The target is 2-hydroxychromene-2-carboxylate isomerase from Alphaproteobacteria.

Target sequence: MTLRDIEYFYSTHSAFAYLGAKKLAEICEAHDCRLIHRPFALSPVVEAAGGLSFAGRTQAHVDYFFGREIERWAEYRGVPVIAHRPTYHDNALHLSSGMLIAAEQAGLDVDALSFAMLQGHWRDDTDLANPEDLARVAETVGVDAAPLIMTAMTPNVQAVFEENTQEALARGVFGSPTYFVDGDMFYGQDHLELVERAVAQPFAVSSFKNPPVDG

Starting minibinder: SDEIVDELVDELYEEFKEEFEERKKYIDAKEVFFELYEESADEILEIYKEKKLTIKKLFKLLVKLYQKLVGLQ

Modelled complex:
């Protein structure tokens, strides 16, 4: 049996990674796919892709993309979310991302831990930079947090987090979540239908040509 | 209380310091710390379990041990 890999680039704070996580799991179950988790530093990647920082966005942009869209997708997917930007949304990603990297290296249930972190943040307003909060999250999915917390901030694990960020930059990732199927890139949980198609039958090689972008 | 954390930091420091001083002659102090830390990871986890430390105290122990070995060098 040969499992098909989906490379899964995401921030542990990502609303849309959370909103798509159950659908992604359903696709993996239906098609015997393995997720390769690549948590990464979202802000520098968004900025490099020509996106605006949160402070650079208009109120209308924020209200639509980080308000109305979250509400609609939560309703459509049947996934509970809090009605506000998470209280700890600006806290660091290093500990939570490091725990996921360590869990994957240890062969633990990183799929479950990842979902529990995303759910904790967007349903329960959990501080994913707080080791006690992360331990409670890990407990909900039967993962022992202590060894993961011990290794998450080590240079080796943090180097993987940095490598994921550099790979996202090099491969032209726009934001979170981003999925790769055999090198074919799909940005956003609203493209999971196309991700499912790609795991069943790859899309034709890209041949579309665009003029150079000034700038 | 934080007394147990400080006591354990001192014990681990005494355990590490000889090898830390020897290895840091050849490689960076941060690198030596993490080598010794990884070699002692099972021992530190057993202390965590035996002393019934909270996760907060485990994290504080690790930070304080790092600061005592690396930050004062």
């Amino acid at each position: 049996m040969t499992l098909r890999d989906i490379e899964y680039f995401y921030s542990t704070h990502s609303a849309f990674a959370y909103l798509g996580a159950k659908k992604l799991a359903e696709i993996c179950e239906a098609h015997d796919c393995r997720l390769i988790h690549r948590p990464f530093a979202l802000s520098p990647v968004v900025e490099a892709a020509g996106g605006l920082s949160f402070a650079g966005r208009t109120q209308a942009h924020v209200d639509y993309f980080f308000g109305r869209e979250i509400e609609r997708w939560a309703e459509y997917r049947g996934v509970p979310v809090i009605a506000h930007r998470p209280t700890y949304h600006d806290n660091a990603l290093h500990l939570s991302s490091g725990m996921l990297i360590a869990a994957e290296q240890a062969g633990l249930d990183v799929d479950a831990l990842s979902f529990a972190m995303l759910q904790g943040h967007w349903r329960d307003d959990t501080d994913l930079a707080n080791p006690e909060d992360l331990a409670r999250v890990a407990e909900t999915v039967g993962v022992d947090a202590a060894p993961l917390i011990m290794t998450a901030m080590t240079p080796n694990v943090q180097a993987v987090f940095e490598e994921n960020t550099q790979e996202a930059l090099a491969r032209g990732v726009f934001g979170s979540p981003t999925y790769f199927v055999d090198g074919d890139m799909f940005y956003g949980q609203d493209h999971l239908e196309l991700v499912e198609r790609a795991v069943a039958q790859p899309f034709a090689v890209s041949s579309f040509k665009n003029p150079p972008v000034d700038g | 209380s934080d007394e147990i954390v400080d006591e354990l930091v001192d014990e681990l420091y005494e355990e590490f310091k000889e090898e830390f001083e020897e290895r840091k002659k050849y490689i960076d102090a941060k690198e030596v710390f993490f080598e010794l830390y990884e070699e002692s990871a099972d021992e530190i986890l057993e202390i965590y379990k035996e002393k019934k430390l909270t996760i907060k105290k485990l994290f504080k122990l690790l930070v304080k041990l790092y600061q005592k070995l690396v930050g004062l060098q």

All the structures and binding outcomes that follow are computed predictions, with none measured by experiment.

We begin with F34Y+Y48W, which ranks far worse than the starting design, our reference. In the binder's second helix, Phe34 rests against the target's Thr154 and Pro155, and Tyr48 against its Ala146. With an added hydroxyl at one site and a larger ring at the other, the binder has no reliable placement. Either substitution could be responsible, and neither is kept.

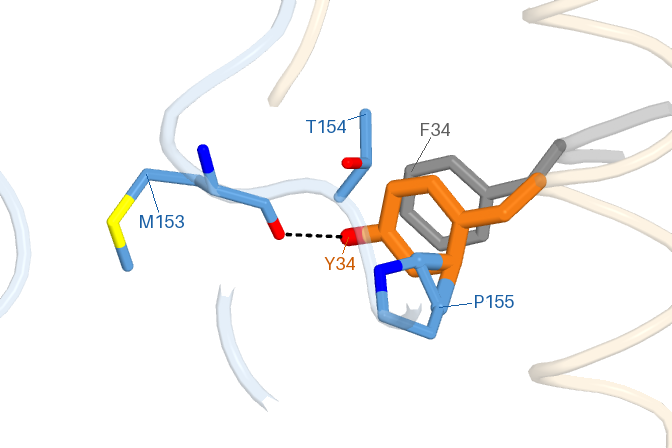
F34Y beside target Met153, Thr154 and Pro155, with the old side chain gray, the new one orange and target residues blue. Here and below, any dashes link polar atoms that lie close in one sampled model; some don't hold up in repeat predictions, and the text doesn't count them.

With Y37D, computed binding goes down sharply. Tyr37, also in the binder's second helix, lies against target Met150 and Thr154 and hydrogen-bonds to the Met150 backbone. The variant has no convincing bound arrangement, probably because a short, charged aspartate cannot cover a methionine as an aromatic ring does.

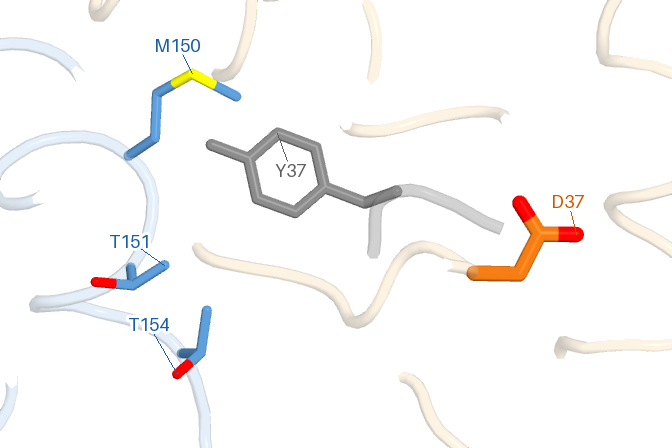
Y37D, overlaid on the reference pose, near target Met150, Thr151 and Thr154.

F34L is predicted to impair binding. Where the phenylalanine covers target Thr154 and Pro155, leucine only grazes Pro155. Binder Tyr37 and Glu38 pick up contacts nearby, but Leu58 loses the target's Ala146 and Leu62 its Met150. A flat ring seems to suit this surface better than a branched chain, so Phe34 stays.

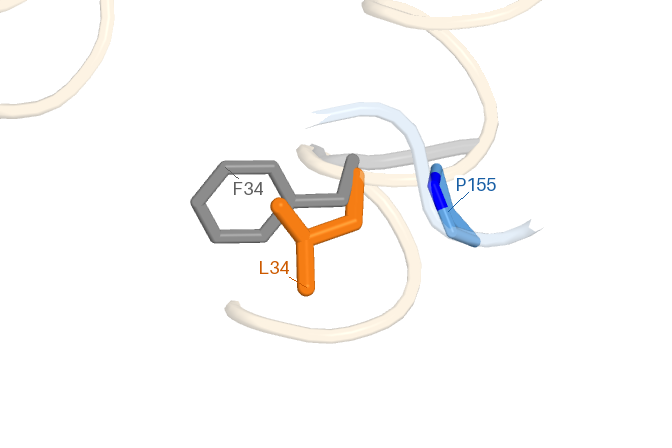
F34L next to target Pro155, with the old binder overlaid on the new pose.

The next step, L45F+T54M+F59L, ranks far worse. In the reference, Leu45 of the second helix meets target Ala146, Pro147 and Met150, while Phe59 of the third meets target Pro131 and Ile149. Binder Thr54 sits in a loop without lasting contact. The variant cannot be placed with confidence; crowding at 45 and lost coverage at 59 are both plausible causes.

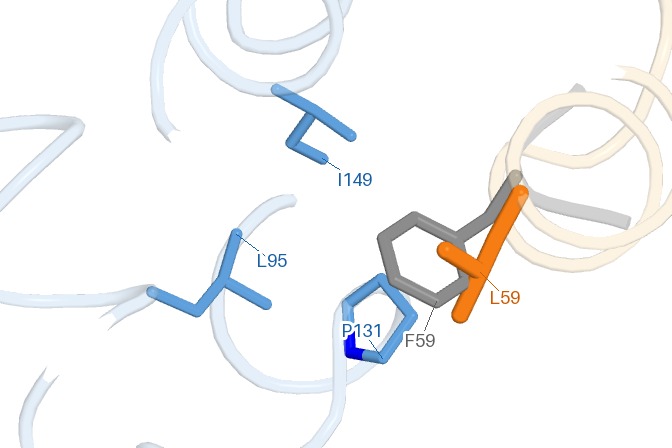
F59L, superimposed on the reference pose, with target Leu95, Pro131 and Ile149.

L62K is predicted to destabilize the complex greatly. Leu62, in the binder's third helix, leans on target Met150, and with lysine there no dependable pose emerges. A likely reason is the cost of drawing a charged group out of water and against a nonpolar side chain.

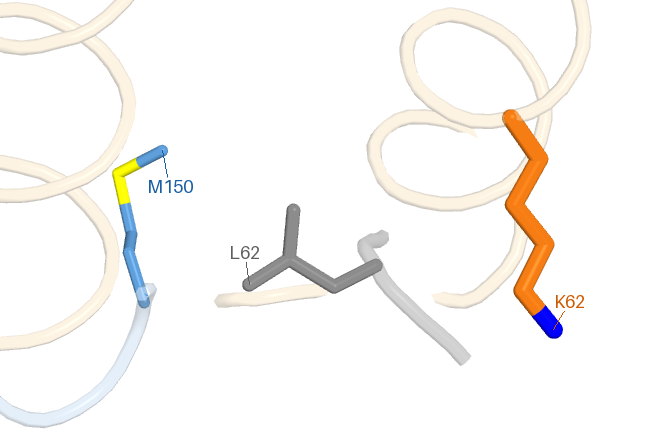
L62K, laid over the reference pose, beside target Met150.

The substitution L45I ranks worse. Like the binder's leucine, isoleucine sits against target Ala146, Pro147 and Met150, and binder Phe59 even gains a contact with target Met153. The contacts do not explain the decline, though isoleucine's branch near the backbone may suit the helix less well.

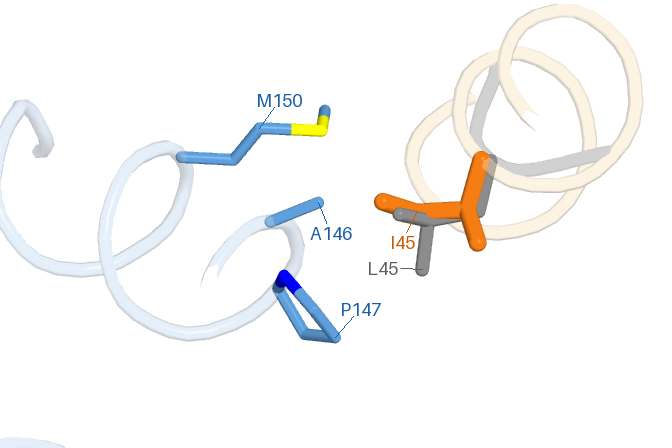
L45I with target Ala146, Pro147 and Met150.

For L45G+L58R, computed binding falls steeply. Both binder leucines touch target Ala146 and Met150, from neighboring helices. Glycine removes a side chain and tends to loosen a helix, while arginine brings charge to a greasy patch. Either might explain why the binding geometry becomes uncertain.

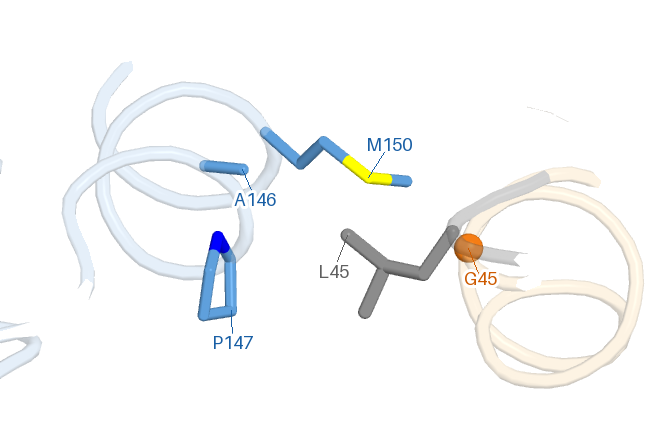
L45G, overlaid on the reference pose, facing target Ala146, Pro147 and Met150.

F34Y+Y37L+K56Q ranks worse, leaving the starting design as our reference. The binder's original rings cover target Met150, Thr154 and Pro155, and its Lys56, in the third helix, touches target Glu132. Leucine cannot supply the hydrogen bond of Tyr37, but the new pose is too uncertain to say which substitution matters.

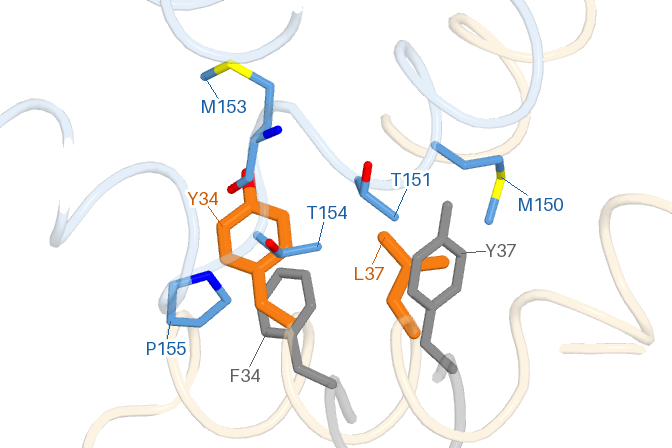
F34Y and Y37L near target Met150, Thr151, Met153, Thr154 and Pro155.

Now take A41M, which is predicted to improve binding greatly. Ala41, in the binder's second helix, hardly reaches target Met150, whereas methionine settles against it. Binder Glu38 also gains contact with target Thr154, and Phe59 with target Met153. The long, flexible, nonpolar side chain probably fills space that alanine leaves empty. Because it comes alone, this substitution earns the credit, and the variant becomes the reference.

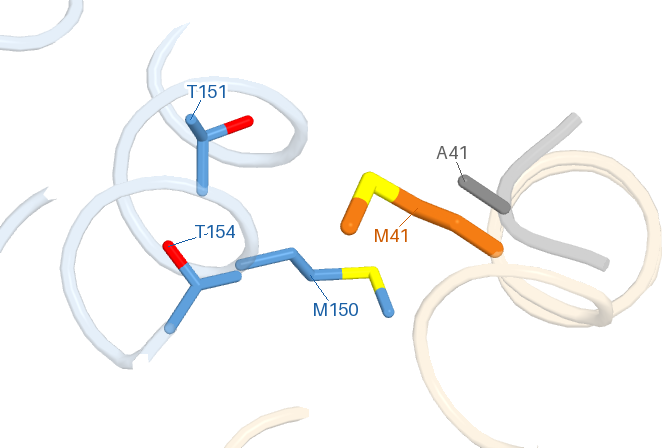
A41M with target Met150, Thr151 and Thr154.

Against that reference, T54R+F59R ranks far worse. Binder Thr54 has no steady partner, but Phe59 lies on target Pro131 and Met153. The variant lacks a trustworthy pose. Arginine looks ill suited to that nonpolar surface, although the loop substitution may contribute too.

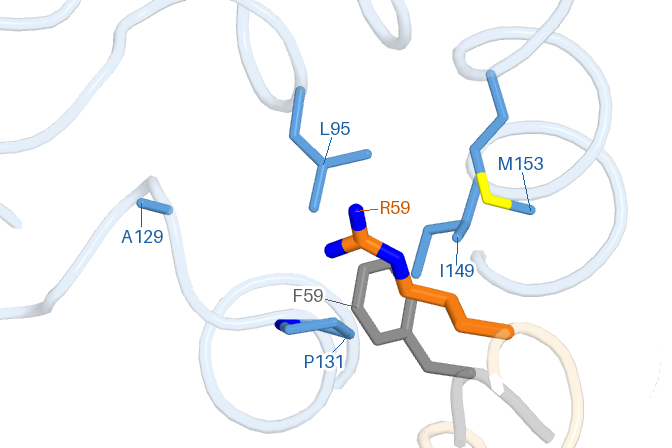
F59R among target Leu95, Ala129, Pro131, Ile149 and Met153.

With E31N+E38M+L62Q, computed binding goes up. In the binder's second helix, Asn31 reaches target Pro155, where glutamate has no steady contact, and Met38 takes over the contact with target Thr154. Gln62 trades leucine's packing against target Met150 and Met153 for a hydrogen bond to the Met150 backbone, so a neutral amide appears acceptable where lysine is not. Binder Lys30, Phe34 and Met41 gain contacts, while Tyr37 loses its hydrogen bond and its hold on target Thr154. We cannot apportion the gain, and all three substitutions go forward.

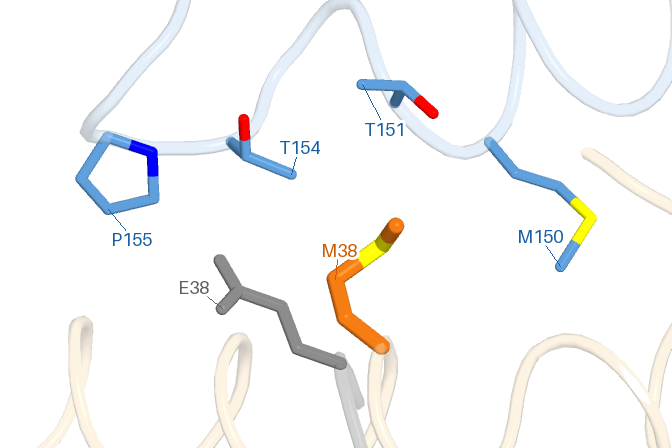
E38M alongside target Met150, Thr151, Thr154 and Pro155.

K56Q+F59W is predicted to stabilize the complex. Binder Gln56 still touches target Glu132 and adds a backbone hydrogen bond with it. Trp59 keeps the phenylalanine's contacts with target Pro131 and Ile149 and extends to Leu95 and Met153. The broader ring plausibly buries more nonpolar surface, though either substitution could drive the result. Both enter the reference.

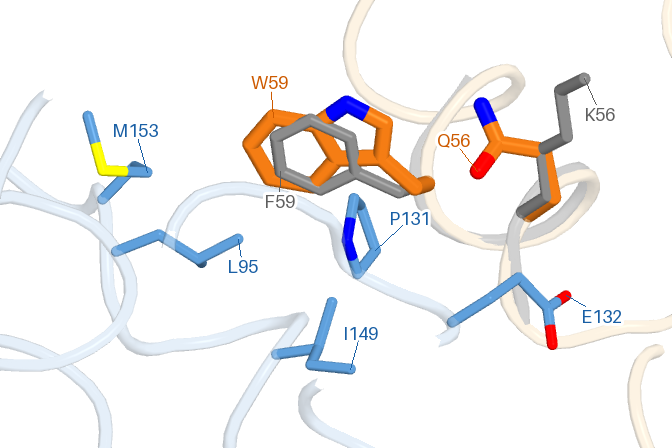
F59W and K56Q with target Leu95, Pro131, Glu132, Ile149 and Met153.

Y48F+Q56H sends computed binding far down. Without its hydroxyl, binder residue 48 no longer stays against target Ala146. His56 still touches target Glu132, but the backbone hydrogen bond is gone. Either loss may matter, and the reference holds.

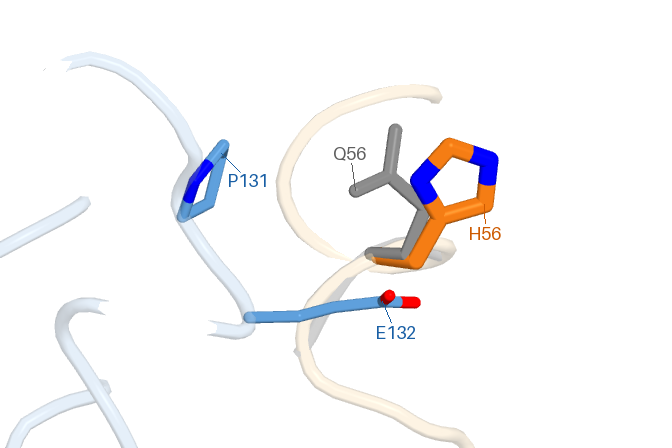
Q56H near target Pro131 and Glu132.

The step T54E+I55V is predicted to impair binding severely. Ile55, in the binder's third helix, nestles among target Pro131, Glu132, Ala135, Ala146 and Ile149, with a backbone hydrogen bond to Glu132, which binder Thr54 just brushes. No clear pose remains. Valine may underfill the site, or the new glutamate may repel Glu132.

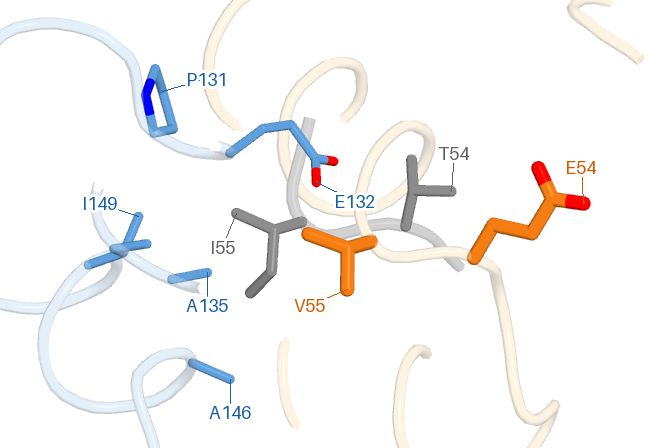
I55V and T54E, superimposed on the reference pose, with target Pro131, Glu132, Ala135, Ala146 and Ile149.

L45E+Q62L ranks far worse. Binder residue 45 gives up its packing against target Ala146, Pro147 and Met150, and residue 62 its hydrogen bond to Met150. The binder shifts, separating its Lys30 from target Pro155 and its Met41 from target Pro147. Charge on a nonpolar patch is a natural suspect, but the lost bond may share the blame.

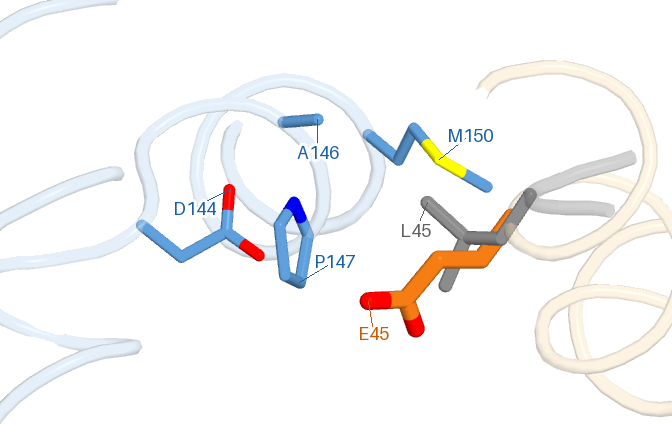
L45E facing target Asp144, Ala146, Pro147 and Met150.

M38H+Y48L+Q56K is predicted to destabilize the complex strongly. Binder Met38 covers target Thr151 and Thr154, whereas histidine only skims Thr151. Leu48 scarcely reaches the tyrosine's partner, target Ala146, and Lys56 lacks the backbone hydrogen bond to target Glu132. Binder Met41 also loses target Pro147. These losses may well add up.

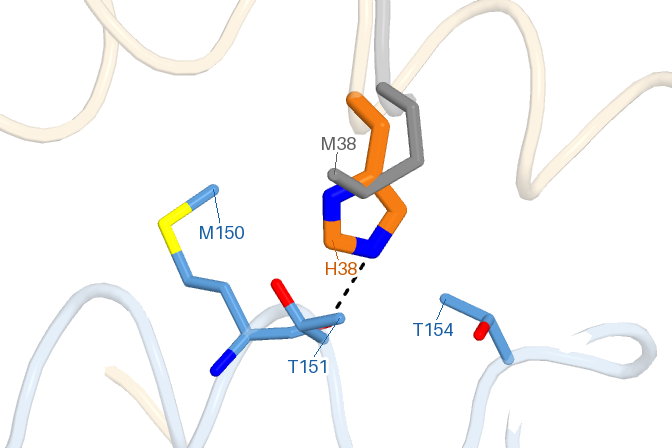
M38H beside target Met150, Thr151 and Thr154.

With M41I+Q56K, computed binding goes down. Binder Ile41 keeps target Met150 but misses Pro147, perhaps because it is shorter and more branched than methionine. Lys56 again touches target Glu132 without the hydrogen bond, so we cannot separate the two effects.

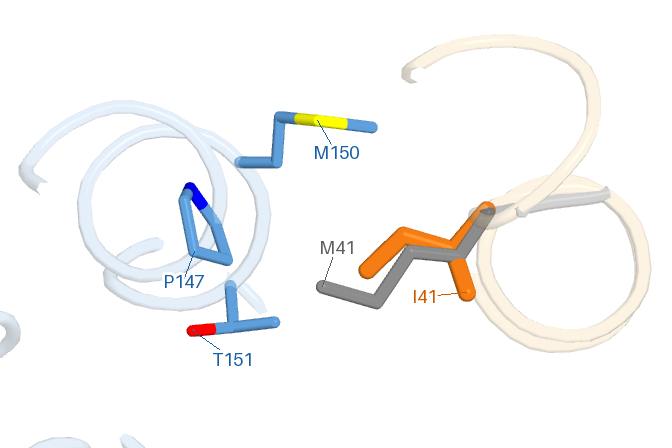
M41I with target Pro147, Met150 and Thr151.

The best design therefore carries E31N+E38M+A41M+K56Q+F59W+L62Q. It ranks far better than the start, and its interface is predicted with confidence.

Final sequence: SDEIVDELVDELYEEFKEEFEERKKYIDAKNVFFELYMESMDEILEIYKEKKLTIQKLWKLQVKLYQKLVGLQ

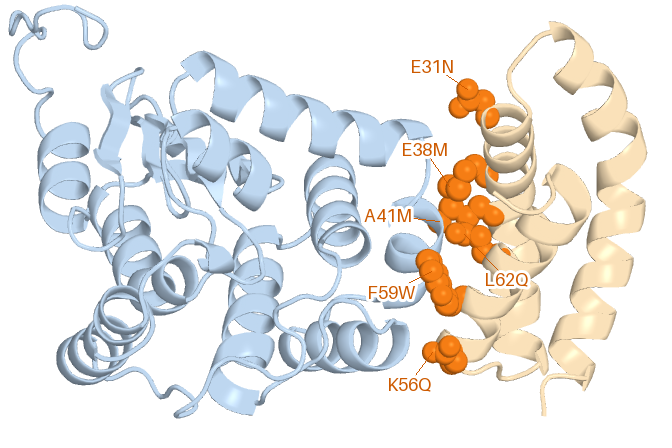
The final complex, with the target pale blue, the binder pale orange and side chains that differ from the start as orange spheres.

So what does this target want? The predictions favor a largely nonpolar face, built from two helices, around its Met150. In the binder, Tyr37, Met41, Ile44, Leu45 and Leu58 surround that residue, and the clearest lesson is the long methionine at 41. Shape counts as well, with leucine preferred to isoleucine at 45 and phenylalanine to leucine at 34. On one flank, binder Ile55 and Trp59 cover target Pro131 and Ile149, with Tyr48 on target Ala146. On the other, binder Phe34 and Met38 lie over target Thr154. Neutral glutamines at binder positions 56 and 62 supply hydrogen bonds, though they, like Met38 and Trp59, are supported only in combination.

The predictions disfavor aspartate at binder position 37 and lysine at 62. Less certainly, since these substitutions come with others, they argue against charge at 45, 58 or 59, and against trimming the side chains at 48, 55 or 59.